The site on this Clostridium transcriptional regulatory protein posed a mixed chemical problem. Its helices presented leucine, valine, methionine and tyrosine side chains right beside lysine, glutamate, arginine and histidine. The binder, an antibody Fv, had to cover greasy surface while giving nearby charges suitable partners. All structures here were models, and whether a swap raised, lowered or preserved binding was decided by computation rather than measurement.

Target sequence: MRERIRYMRAIYSLTQKEIGNALGCAKQYITNIEKNRVNATDEKLEEILLITVKLGEAKKHGNFDEIMQELINTRKEIIEKEK

Starting Fv: VH: EVKLEESGGGLVQPGGSMKLSCAASGFPLRLIAIDWVRQSPEKGLEWVAEIYIKNGKDAIHYAESVKGRFTVSRDDSKSSVYLQMNSLRAEDTGIYYCSGIAYAYWGQGTLVTVSA VL: QVVLTQSPGIMSASPGEKVTITCSASSSVNNVYWFQQKPGTSPKLWIYSTNNLASGVPARFRGSGSGTSYSLTISRMEAEDAATYYCQQSSNGIVTFGGGTKLEIK

Computed backbone of the complex, before any changes:
Amino acid sequence: MRERIRYMRAIYSLTQKEIGNALGCAKQYITNIEKNRVNATDEKLEEILLITVKLGEAKKHGNFDEIMQELINTRKEIIEKEK
Amino acid sequence: EVKLEESGGGLVQPGGSMKLSCAASGFPLRLIAIDWVRQSPEKGLEWVAEIYIKNGKDAIHYAESVKGRFTVSRDDSKSSVYLQMNSLRAEDTGIYYCSGIAYAYWGQGTLVTVSA
Amino acid sequence: QVVLTQSPGIMSASPGEKVTITCSASSSVNNVYWFQQKPGTSPKLWIYSTNNLASGVPARFRGSGSGTSYSLTISRMEAEDAATYYCQQSSNGIVTFGGGTKLEIK
Repeated sequence: MRERIRYMRAIYSLTQKEIGNALGCAKQYITNIEKNRVNATDEKLEEILLITVKLGEAKKHGNFDEIMQELINTRKEIIEKEK
Repeated sequence: EVKLEESGGGLVQPGGSMKLSCAASGFPLRLIAIDWVRQSPEKGLEWVAEIYIKNGKDAIHYAESVKGRFTVSRDDSKSSVYLQMNSLRAEDTGIYYCSGIAYAYWGQGTLVTVSA
Repeated sequence: QVVLTQSPGIMSASPGEKVTITCSASSSVNNVYWFQQKPGTSPKLWIYSTNNLASGVPARFRGSGSGTSYSLTISRMEAEDAATYYCQQSSNGIVTFGGGTKLEIK
């Protein structure tokens, strides 16, 4: 899973910072995930992979900023509901 | 792991119709673009069409050579993309592939032969 | 649409020889992708975004270029490198491929 995340991020020309922005975490967390320096559930790894592909497809189709904002807004809504 | 598998190829007469399928597994189809690419000895690799979801609706692009004759569709419940080919011509003969995730994954291909 | 012209169409190389395949675009493009294909198999992504090796591609392969001029280089030919190589680009939602370069081992 972690190697697939790194490879798909690279194929889509995404930075770790871009992935971190969508997830609401620092780029170093993405670095640590890819290098297997931090524990993560299979569910968390799958979330990171799906966001990576969604951002990559958005970059390919020229709507990266729109999709990034959508992901950020969705994360904020989930956090507000969990309060 | 992502897997793509084409089916539905065969022999067809000029002017005929044929429908190809691309079954996807190992990844949610709705999150990726699927491209149809064909290959012939005369033209090599030739992009045919792309389908993806944009703003909750299918977004589709076609090569100029197939516009008006080919239609791409998807059925997420079957994890499949389809290529409906109408008014087929000899120059449509080739191996048809589906590909996804920035062309990192390809199916095995299905042969379409358009011949009298 | 952007036309990609590959050169040469066919070439042979001895083991250990340096190989260079070129891809010229009719107008400027941002990146070129390369695919390797052997007879009876599907194309494989080989080099993405001009200069990055796909998973499992040997380090002897290199991609380079910008604008209208791109190349794939093999520092030392090996028998397993014999294949057809295609360049590809995408612009304005339209994808085009080069005509291919068939690389044979001597």

Numbering is sequential along each chain. At the start, heavy-chain Phe27 lay against target Leu49, Leu50 and Val53, while heavy-chain Asp35 and Glu50 formed salt bridges with target Lys60. Heavy-chain CDR-H3 covered target Met8 and Tyr12, and the light chain met target Tyr7, Ala10, Ile11 and Ser13. Each mutant was built from and compared with the working design, meaning the best one up to that point.

The first mutant was light-chain Ala54→Lys, in CDR-L2, where alanine only grazed target Tyr7. The swap was predicted to be neutral. Lysine lay more fully against the ring, but contacts elsewhere disappeared, including the salt bridge from heavy-chain Glu1 to target Arg4. Gains and losses may have cancelled, and alanine stayed.

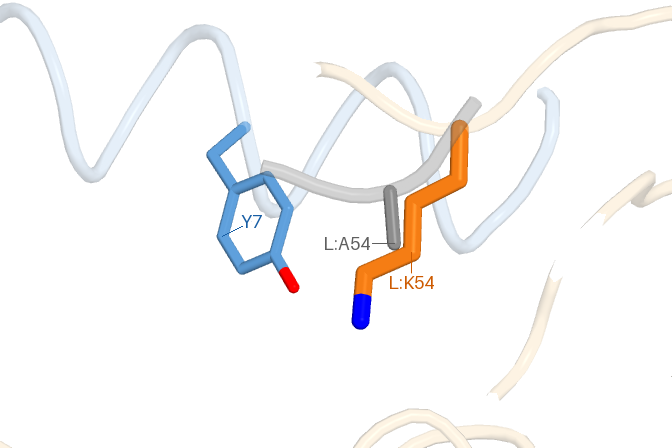
Light-chain Ala54→Lys beside target Tyr7, with the old side chain in gray, the new one in orange and target residues in blue. In every panel, a dashed line is a polar contact in that particular model; a bond that most other predictions lack is treated as absent in the text.

Heavy-chain Ile101→Lys changed a CDR-H3 residue that nestled against target Met8 and Tyr12. Computed binding went down sharply, and the swap was dropped. No reliable docked arrangement emerged. Burying a charged amine against these largely nonpolar side chains would probably be costly, since it would have to shed water with little in return.

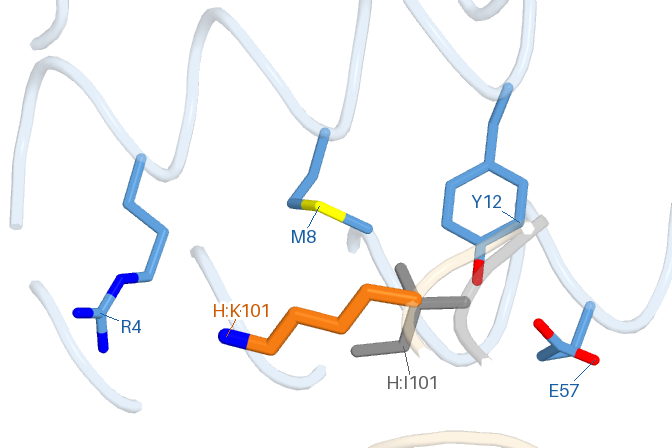
Heavy-chain Ile101→Lys with target Arg4, Met8, Tyr12 and Glu57.

Light-chain Ser55→His altered a CDR-L2 residue that touched target Tyr7 and hydrogen-bonded to it through its own backbone. Computed binding hardly moved, so serine remained. Histidine kept both interactions, as might be expected when the hydrogen bond does not involve the side chain.

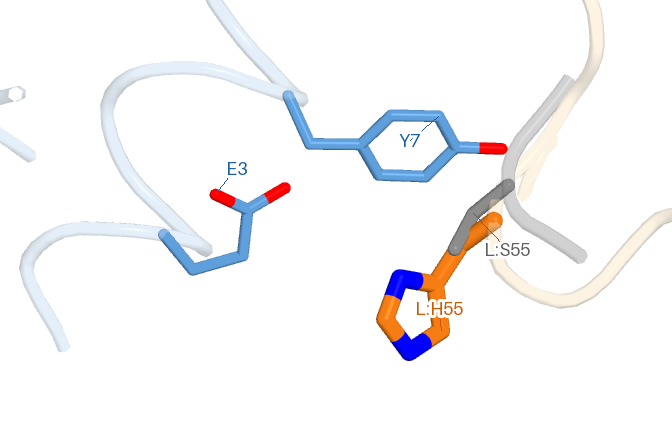
Light-chain Ser55→His with target Glu3 and Tyr7.

In CDR-H2, heavy-chain Tyr52→Ser replaced a ring that rested against target His61. This mutant was expected to be a much weaker binder and was discarded. The model could not place it on the target with confidence. Serine was presumably too short to supply the broad surface that tyrosine offered the histidine.

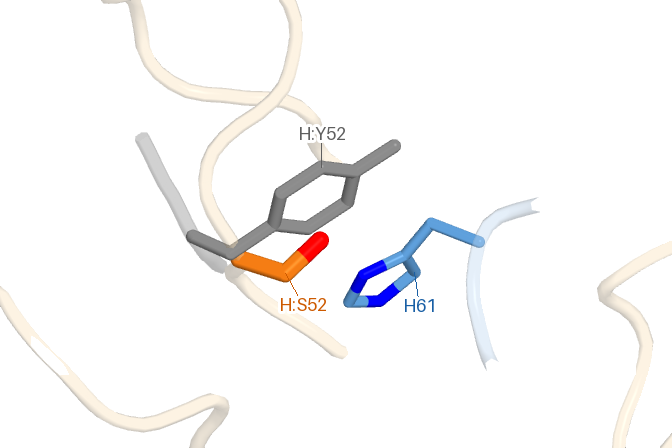
Heavy-chain Tyr52→Ser near target His61, with the mutant laid onto the earlier design's pose.

Light-chain Ala54→Gly removed the methyl group from the residue that skimmed target Tyr7. It was predicted to strengthen binding, and this mutant became the working design. Glycine still made only a glancing contact, and the hydrogen bond from light-chain Ser49 to target Ser13 was lost, so the contacts did not explain the gain. Glycine's extra backbone freedom may have let the loop settle more comfortably.

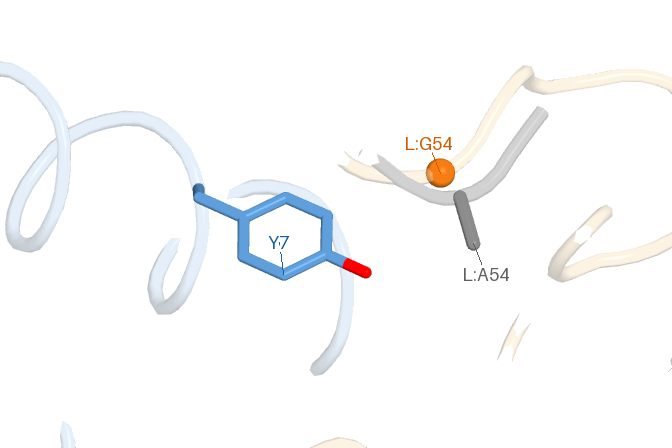
Light-chain Ala54→Gly beside target Tyr7.

Next came heavy-chain Ile32→Val in CDR-H1, where isoleucine just brushed target Val53 and Glu57. Computed binding went down, and isoleucine was retained. Valine made the same faint contacts, though light-chain Tyr48 lost touch with target Tyr7. With so little changing locally, the missing carbon may have mattered for supporting the antibody's own loop.

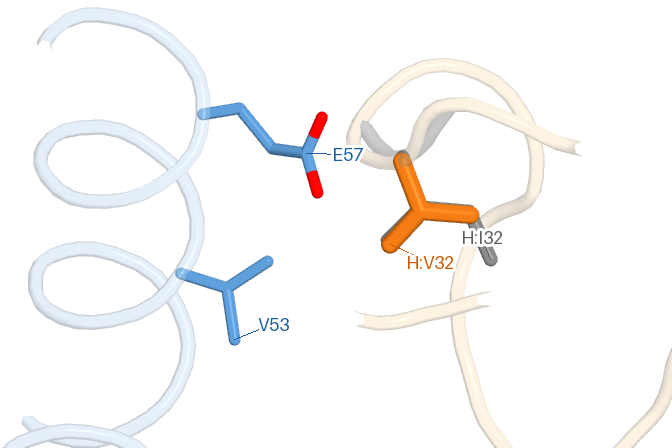
Heavy-chain Ile32→Val with target Val53 and Glu57.

Heavy-chain Ile32→Asn put a polar amide at that same position, on the fringe of target Val53 and Glu57. The swap was predicted to be deleterious and was set aside. The pose shifted, and asparagine grazed target Met8 and Val53. Heavy-chain Arg30 gained a salt bridge with target Glu46, but heavy-chain Phe27 came away from target Leu49, Leu50 and Val53. This again suggested that isoleucine helped position CDR-H1, and that new polar contacts could not repay the lost hydrophobic ones.

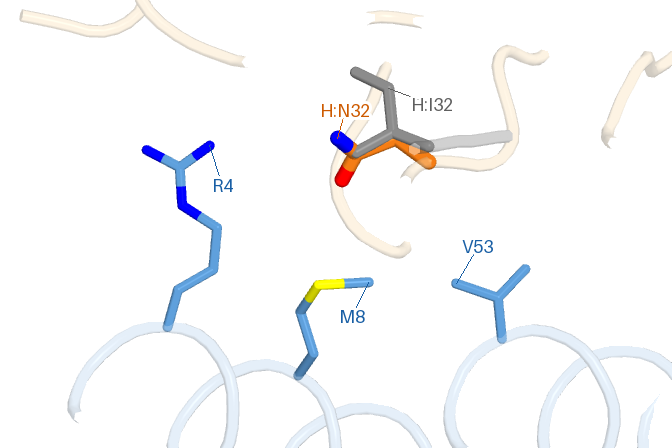
Heavy-chain Ile32→Asn with target Arg4, Met8 and Val53, the old binder laid onto the new pose.

One mutant combined heavy-chain Leu31→Phe in CDR-H1 with light-chain Ser90→Tyr in CDR-L3. The leucine had leaned on target Leu50, while the serine had no consistent target contact. The pair was predicted to bind better, and both swaps entered the working design. Phenylalanine kept the contact with target Leu50. Tyrosine reached target Lys60, lying against it and hydrogen-bonding to its backbone, and heavy-chain Ala102 now touched target Tyr12. The larger rings plausibly covered more surface, but neither swap was tested alone, so the credit could not be divided.

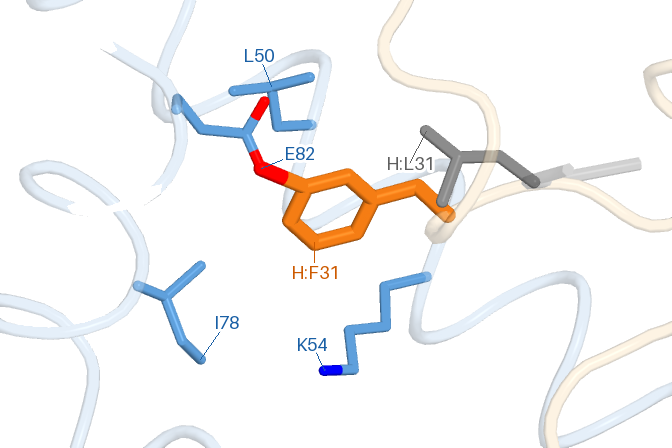
Heavy-chain Leu31→Phe with target Leu50, Lys54, Ile78 and Glu82.

Heavy-chain Tyr52→Leu exchanged the ring against target His61 for a branched hydrocarbon. It was predicted to weaken binding, so tyrosine stayed. Leucine still reached the histidine, but the salt bridge between heavy-chain Glu50 and target Lys60 was lost. Hydrophobic contact alone was apparently insufficient, and the flat ring may also have helped hold the neighboring charges in register.

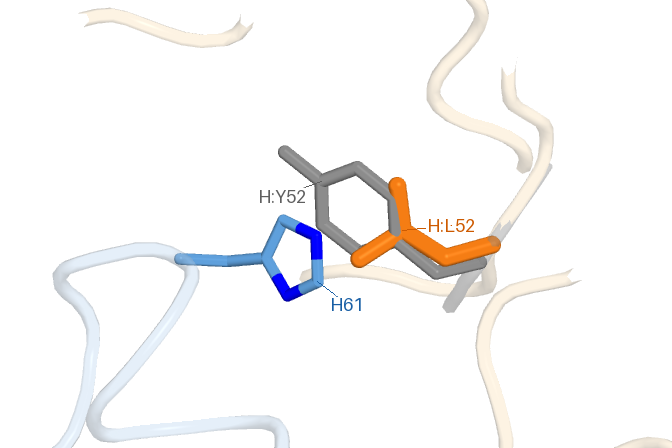
Heavy-chain Tyr52→Leu beside target His61.

Heavy-chain Ala102→Met lengthened a CDR-H3 side chain that touched only target Tyr12. Computed binding went up, and methionine joined the working design. It contacted target Ile11, Tyr12 and Lys60, spanning residues far apart in the sequence. Its flexible, nonpolar chain probably filled space that alanine had left empty, and the hydrocarbon stem of a lysine can serve as such a packing surface.

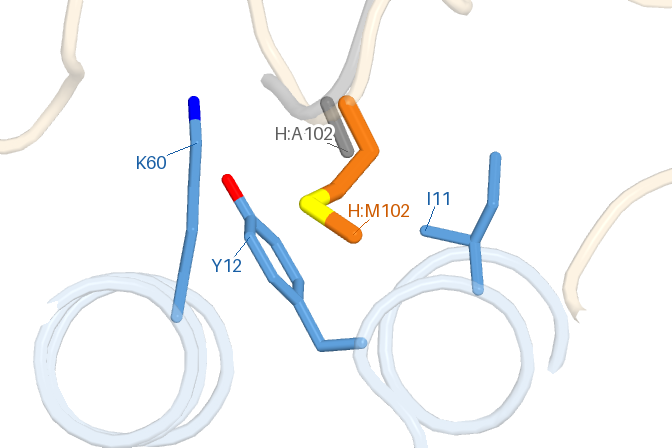
Heavy-chain Ala102→Met with target Ile11, Tyr12 and Lys60.

Heavy-chain Ile32→Val was then tried in this new background, where isoleucine still lay at the edge of target Val53 and Glu57. The mutant was predicted to bind worse and was not kept. Valine preserved those light contacts and nothing else visibly changed, leaving the loss unexplained by the interface, though consistent with a role inside the antibody.

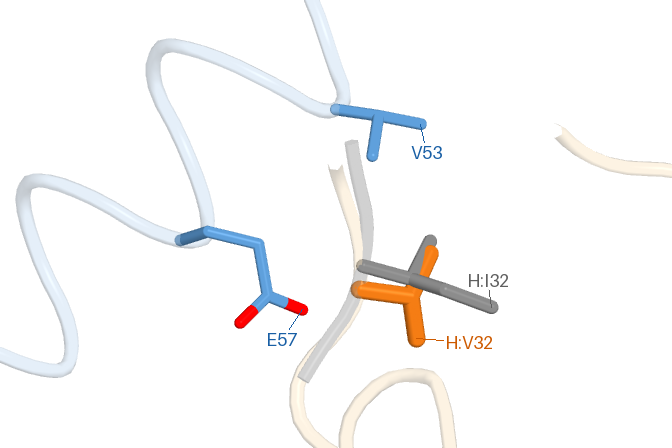
Heavy-chain Ile32→Val in the updated design, with target Val53 and Glu57.

Heavy-chain Phe31→Thr was paired with the light-chain framework swap Tyr48→Arg. The phenylalanine had covered target Leu50 and Lys54, and the tyrosine target Tyr7, Ala10 and Ile11. Together they were predicted to be neutral, and neither was adopted. Threonine only skimmed target Leu50, Val53 and Glu57, while arginine kept contact with target Ile11 and hydrogen-bonded to the backbone of target Ala10. Elsewhere, heavy-chain Gly26 and Phe27 picked up target Arg4, and heavy-chain Tyr105 lost target Met8. New contacts may have offset the lost packing, so neither swap could be judged individually.

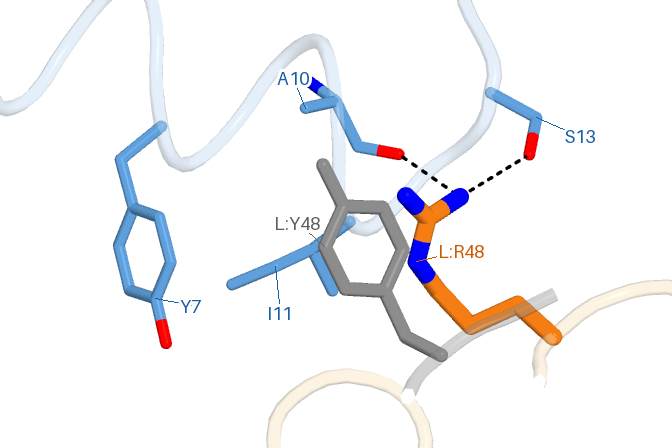
Light-chain Tyr48→Arg with target Tyr7, Ala10, Ile11 and Ser13.

Heavy-chain Tyr52→Ile offered target His61 a beta-branched side chain in place of the ring it had rested on. Computed binding went down steeply, and the working design was unchanged. Isoleucine touched the histidine, but heavy-chain Asp35 lost its salt bridge to target Lys60. As with leucine, an aliphatic replacement seemed to disturb the charge pairing next door, and branching close to the backbone may have made the fit poorer still.

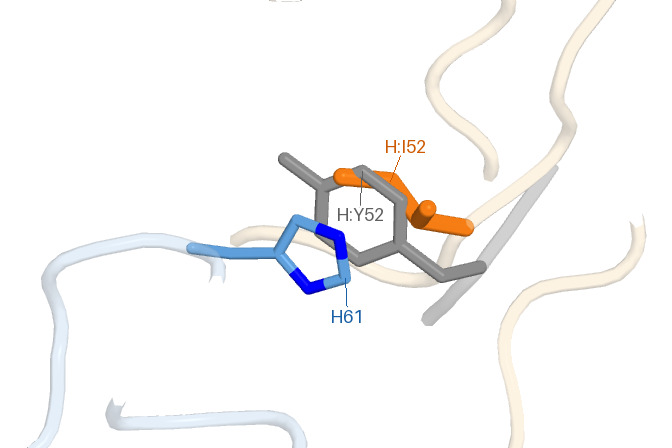
Heavy-chain Tyr52→Ile beside target His61.

Light-chain Ser55→His was revisited, with serine still touching target Tyr7 and bonding to it through the backbone. The mutant was expected to bind about as well as the working design, which kept serine. Both interactions survived, and the imidazole evidently added little.

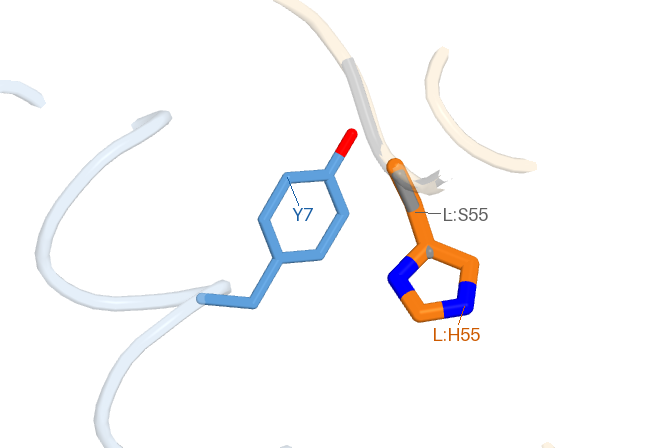
Light-chain Ser55→His in the updated design, beside target Tyr7.

Two CDR-H1 swaps came together in heavy-chain Arg30→Lys and Ile32→Val. The arginine had no stable target partner, and the isoleucine lightly touched target Val53 and Glu57. This combination was expected to be a weaker binder and was rejected. Lysine found no partner either and valine kept the faint contacts, but heavy-chain Phe27 lost its hold on target Leu49, Leu50 and Val53. Valine had already lowered computed binding alone, so it could account for the drop, leaving the effect of lysine uncertain.

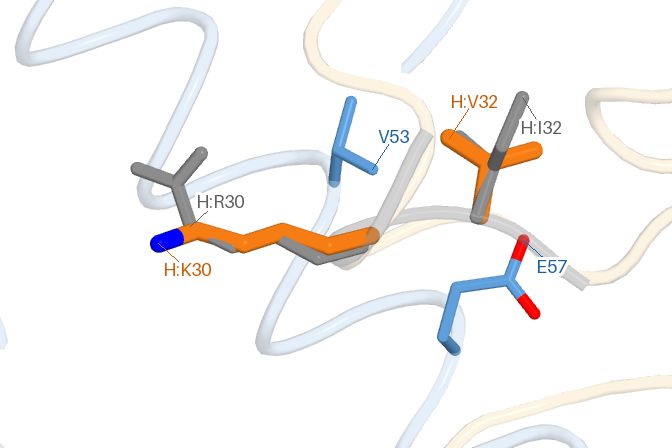
Heavy-chain Ile32→Val and Arg30→Lys with target Val53 and Glu57.

Light-chain Ser55→Arg put a long, charged side chain where serine made its contact and backbone hydrogen bond with target Tyr7. Computed binding stayed about level, and serine was left in place. Arginine lay against the ring, although the hydrogen bond disappeared. This position was probably exposed enough to accommodate quite different side chains.

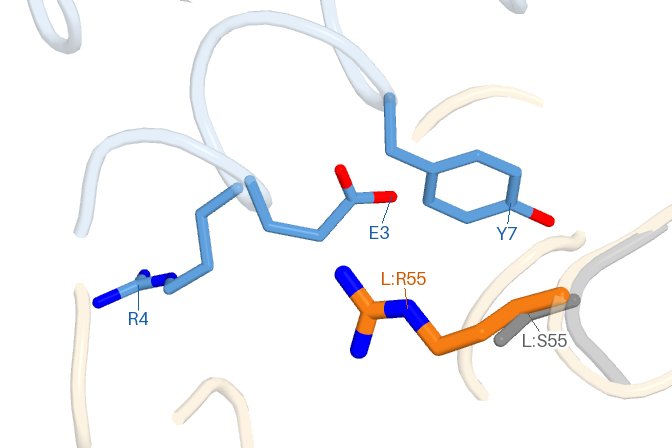
Light-chain Ser55→Arg with target Glu3, Arg4 and Tyr7.

Heavy-chain Ala33→Arg changed a CDR-H1 residue whose backbone hydrogen-bonded to target Glu57. The swap was predicted to be strongly deleterious and was not carried forward. The backbone bond persisted, but heavy-chain Asp35 and Glu50 both lost their salt bridges to target Lys60, and heavy-chain Phe27 lost target Leu49. Despite the nearby target glutamate, arginine likely crowded the site, and its charge may have competed with the lysine for the antibody's acids.

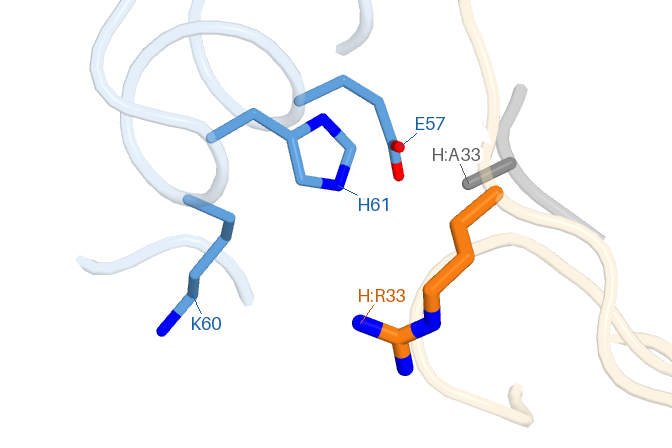
Heavy-chain Ala33→Arg with target Glu57, Lys60 and His61.

Heavy-chain Ala33→Leu placed uncharged bulk on the same residue, whose backbone bonded to target Glu57. It was predicted to bind far worse, so alanine stayed. No dependable binding geometry was found. Since a charged and a nonpolar replacement both fared badly, lack of room was the simplest explanation.

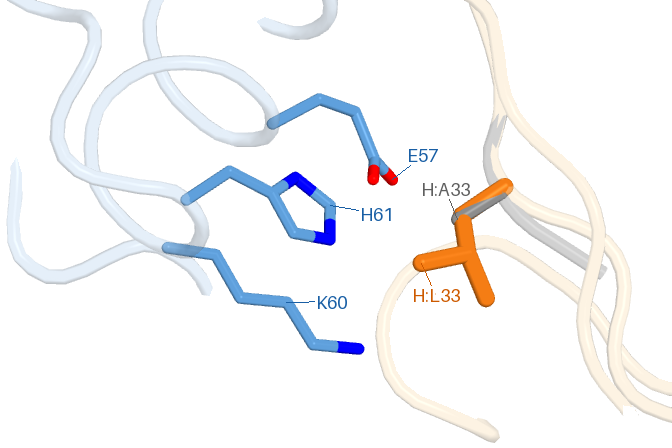
Heavy-chain Ala33→Leu with target Glu57, Lys60 and His61.

The best design overall carried heavy-chain Leu31→Phe and Ala102→Met with light-chain Ala54→Gly and Ser90→Tyr. It was expected to be a much stronger binder than the starting Fv, and its interface was modelled with confidence. In that model, light-chain Tyr90 still lay against target Lys60, though without the hydrogen bond, and light-chain Ser49 again bonded to target Ser13.

Final Fv: VH: EVKLEESGGGLVQPGGSMKLSCAASGFPLRFIAIDWVRQSPEKGLEWVAEIYIKNGKDAIHYAESVKGRFTVSRDDSKSSVYLQMNSLRAEDTGIYYCSGIMYAYWGQGTLVTVSA VL: QVVLTQSPGIMSASPGEKVTITCSASSSVNNVYWFQQKPGTSPKLWIYSTNNLGSGVPARFRGSGSGTSYSLTISRMEAEDAATYYCQQYSNGIVTFGGGTKLEIK

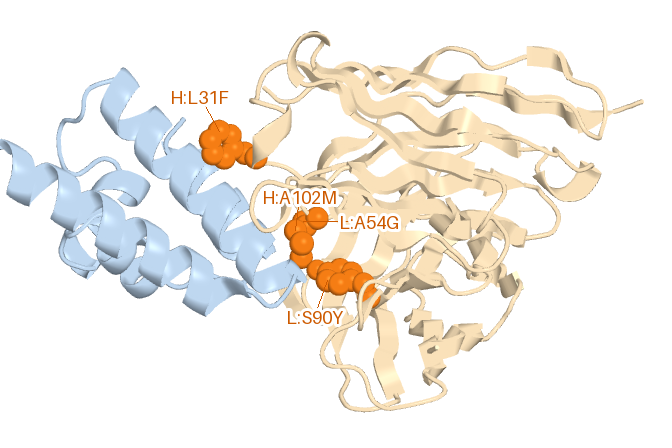
The whole final complex, with the target in pale blue, the binder in pale orange and side chains that differ from the start as orange spheres.

Taken together, the predictions favored nonpolar cover for two patches on the target. Target Met8, Ile11 and Tyr12 suited heavy-chain Ile101 and a long, flexible Met102. Target Leu49, Leu50 and Val53 were covered by heavy-chain Phe27, with isoleucine preferred nearby at heavy-chain 32. At target Lys60 and His61, the favored arrangement was two acids, heavy-chain Asp35 and Glu50, flanked by a ring at heavy-chain 52 and a small alanine at heavy-chain 33, whose backbone served target Glu57. Aromatics at heavy-chain 31 and light-chain 90 were favored as a pair. Beside target Tyr7, glycine was preferred at light-chain 54, while light-chain 55 was tolerant. The changes to avoid, by these predictions, were positive charge at heavy-chain 101, bulk at heavy-chain 33, smaller or polar residues at heavy-chain 32, and loss of the ring at heavy-chain 52.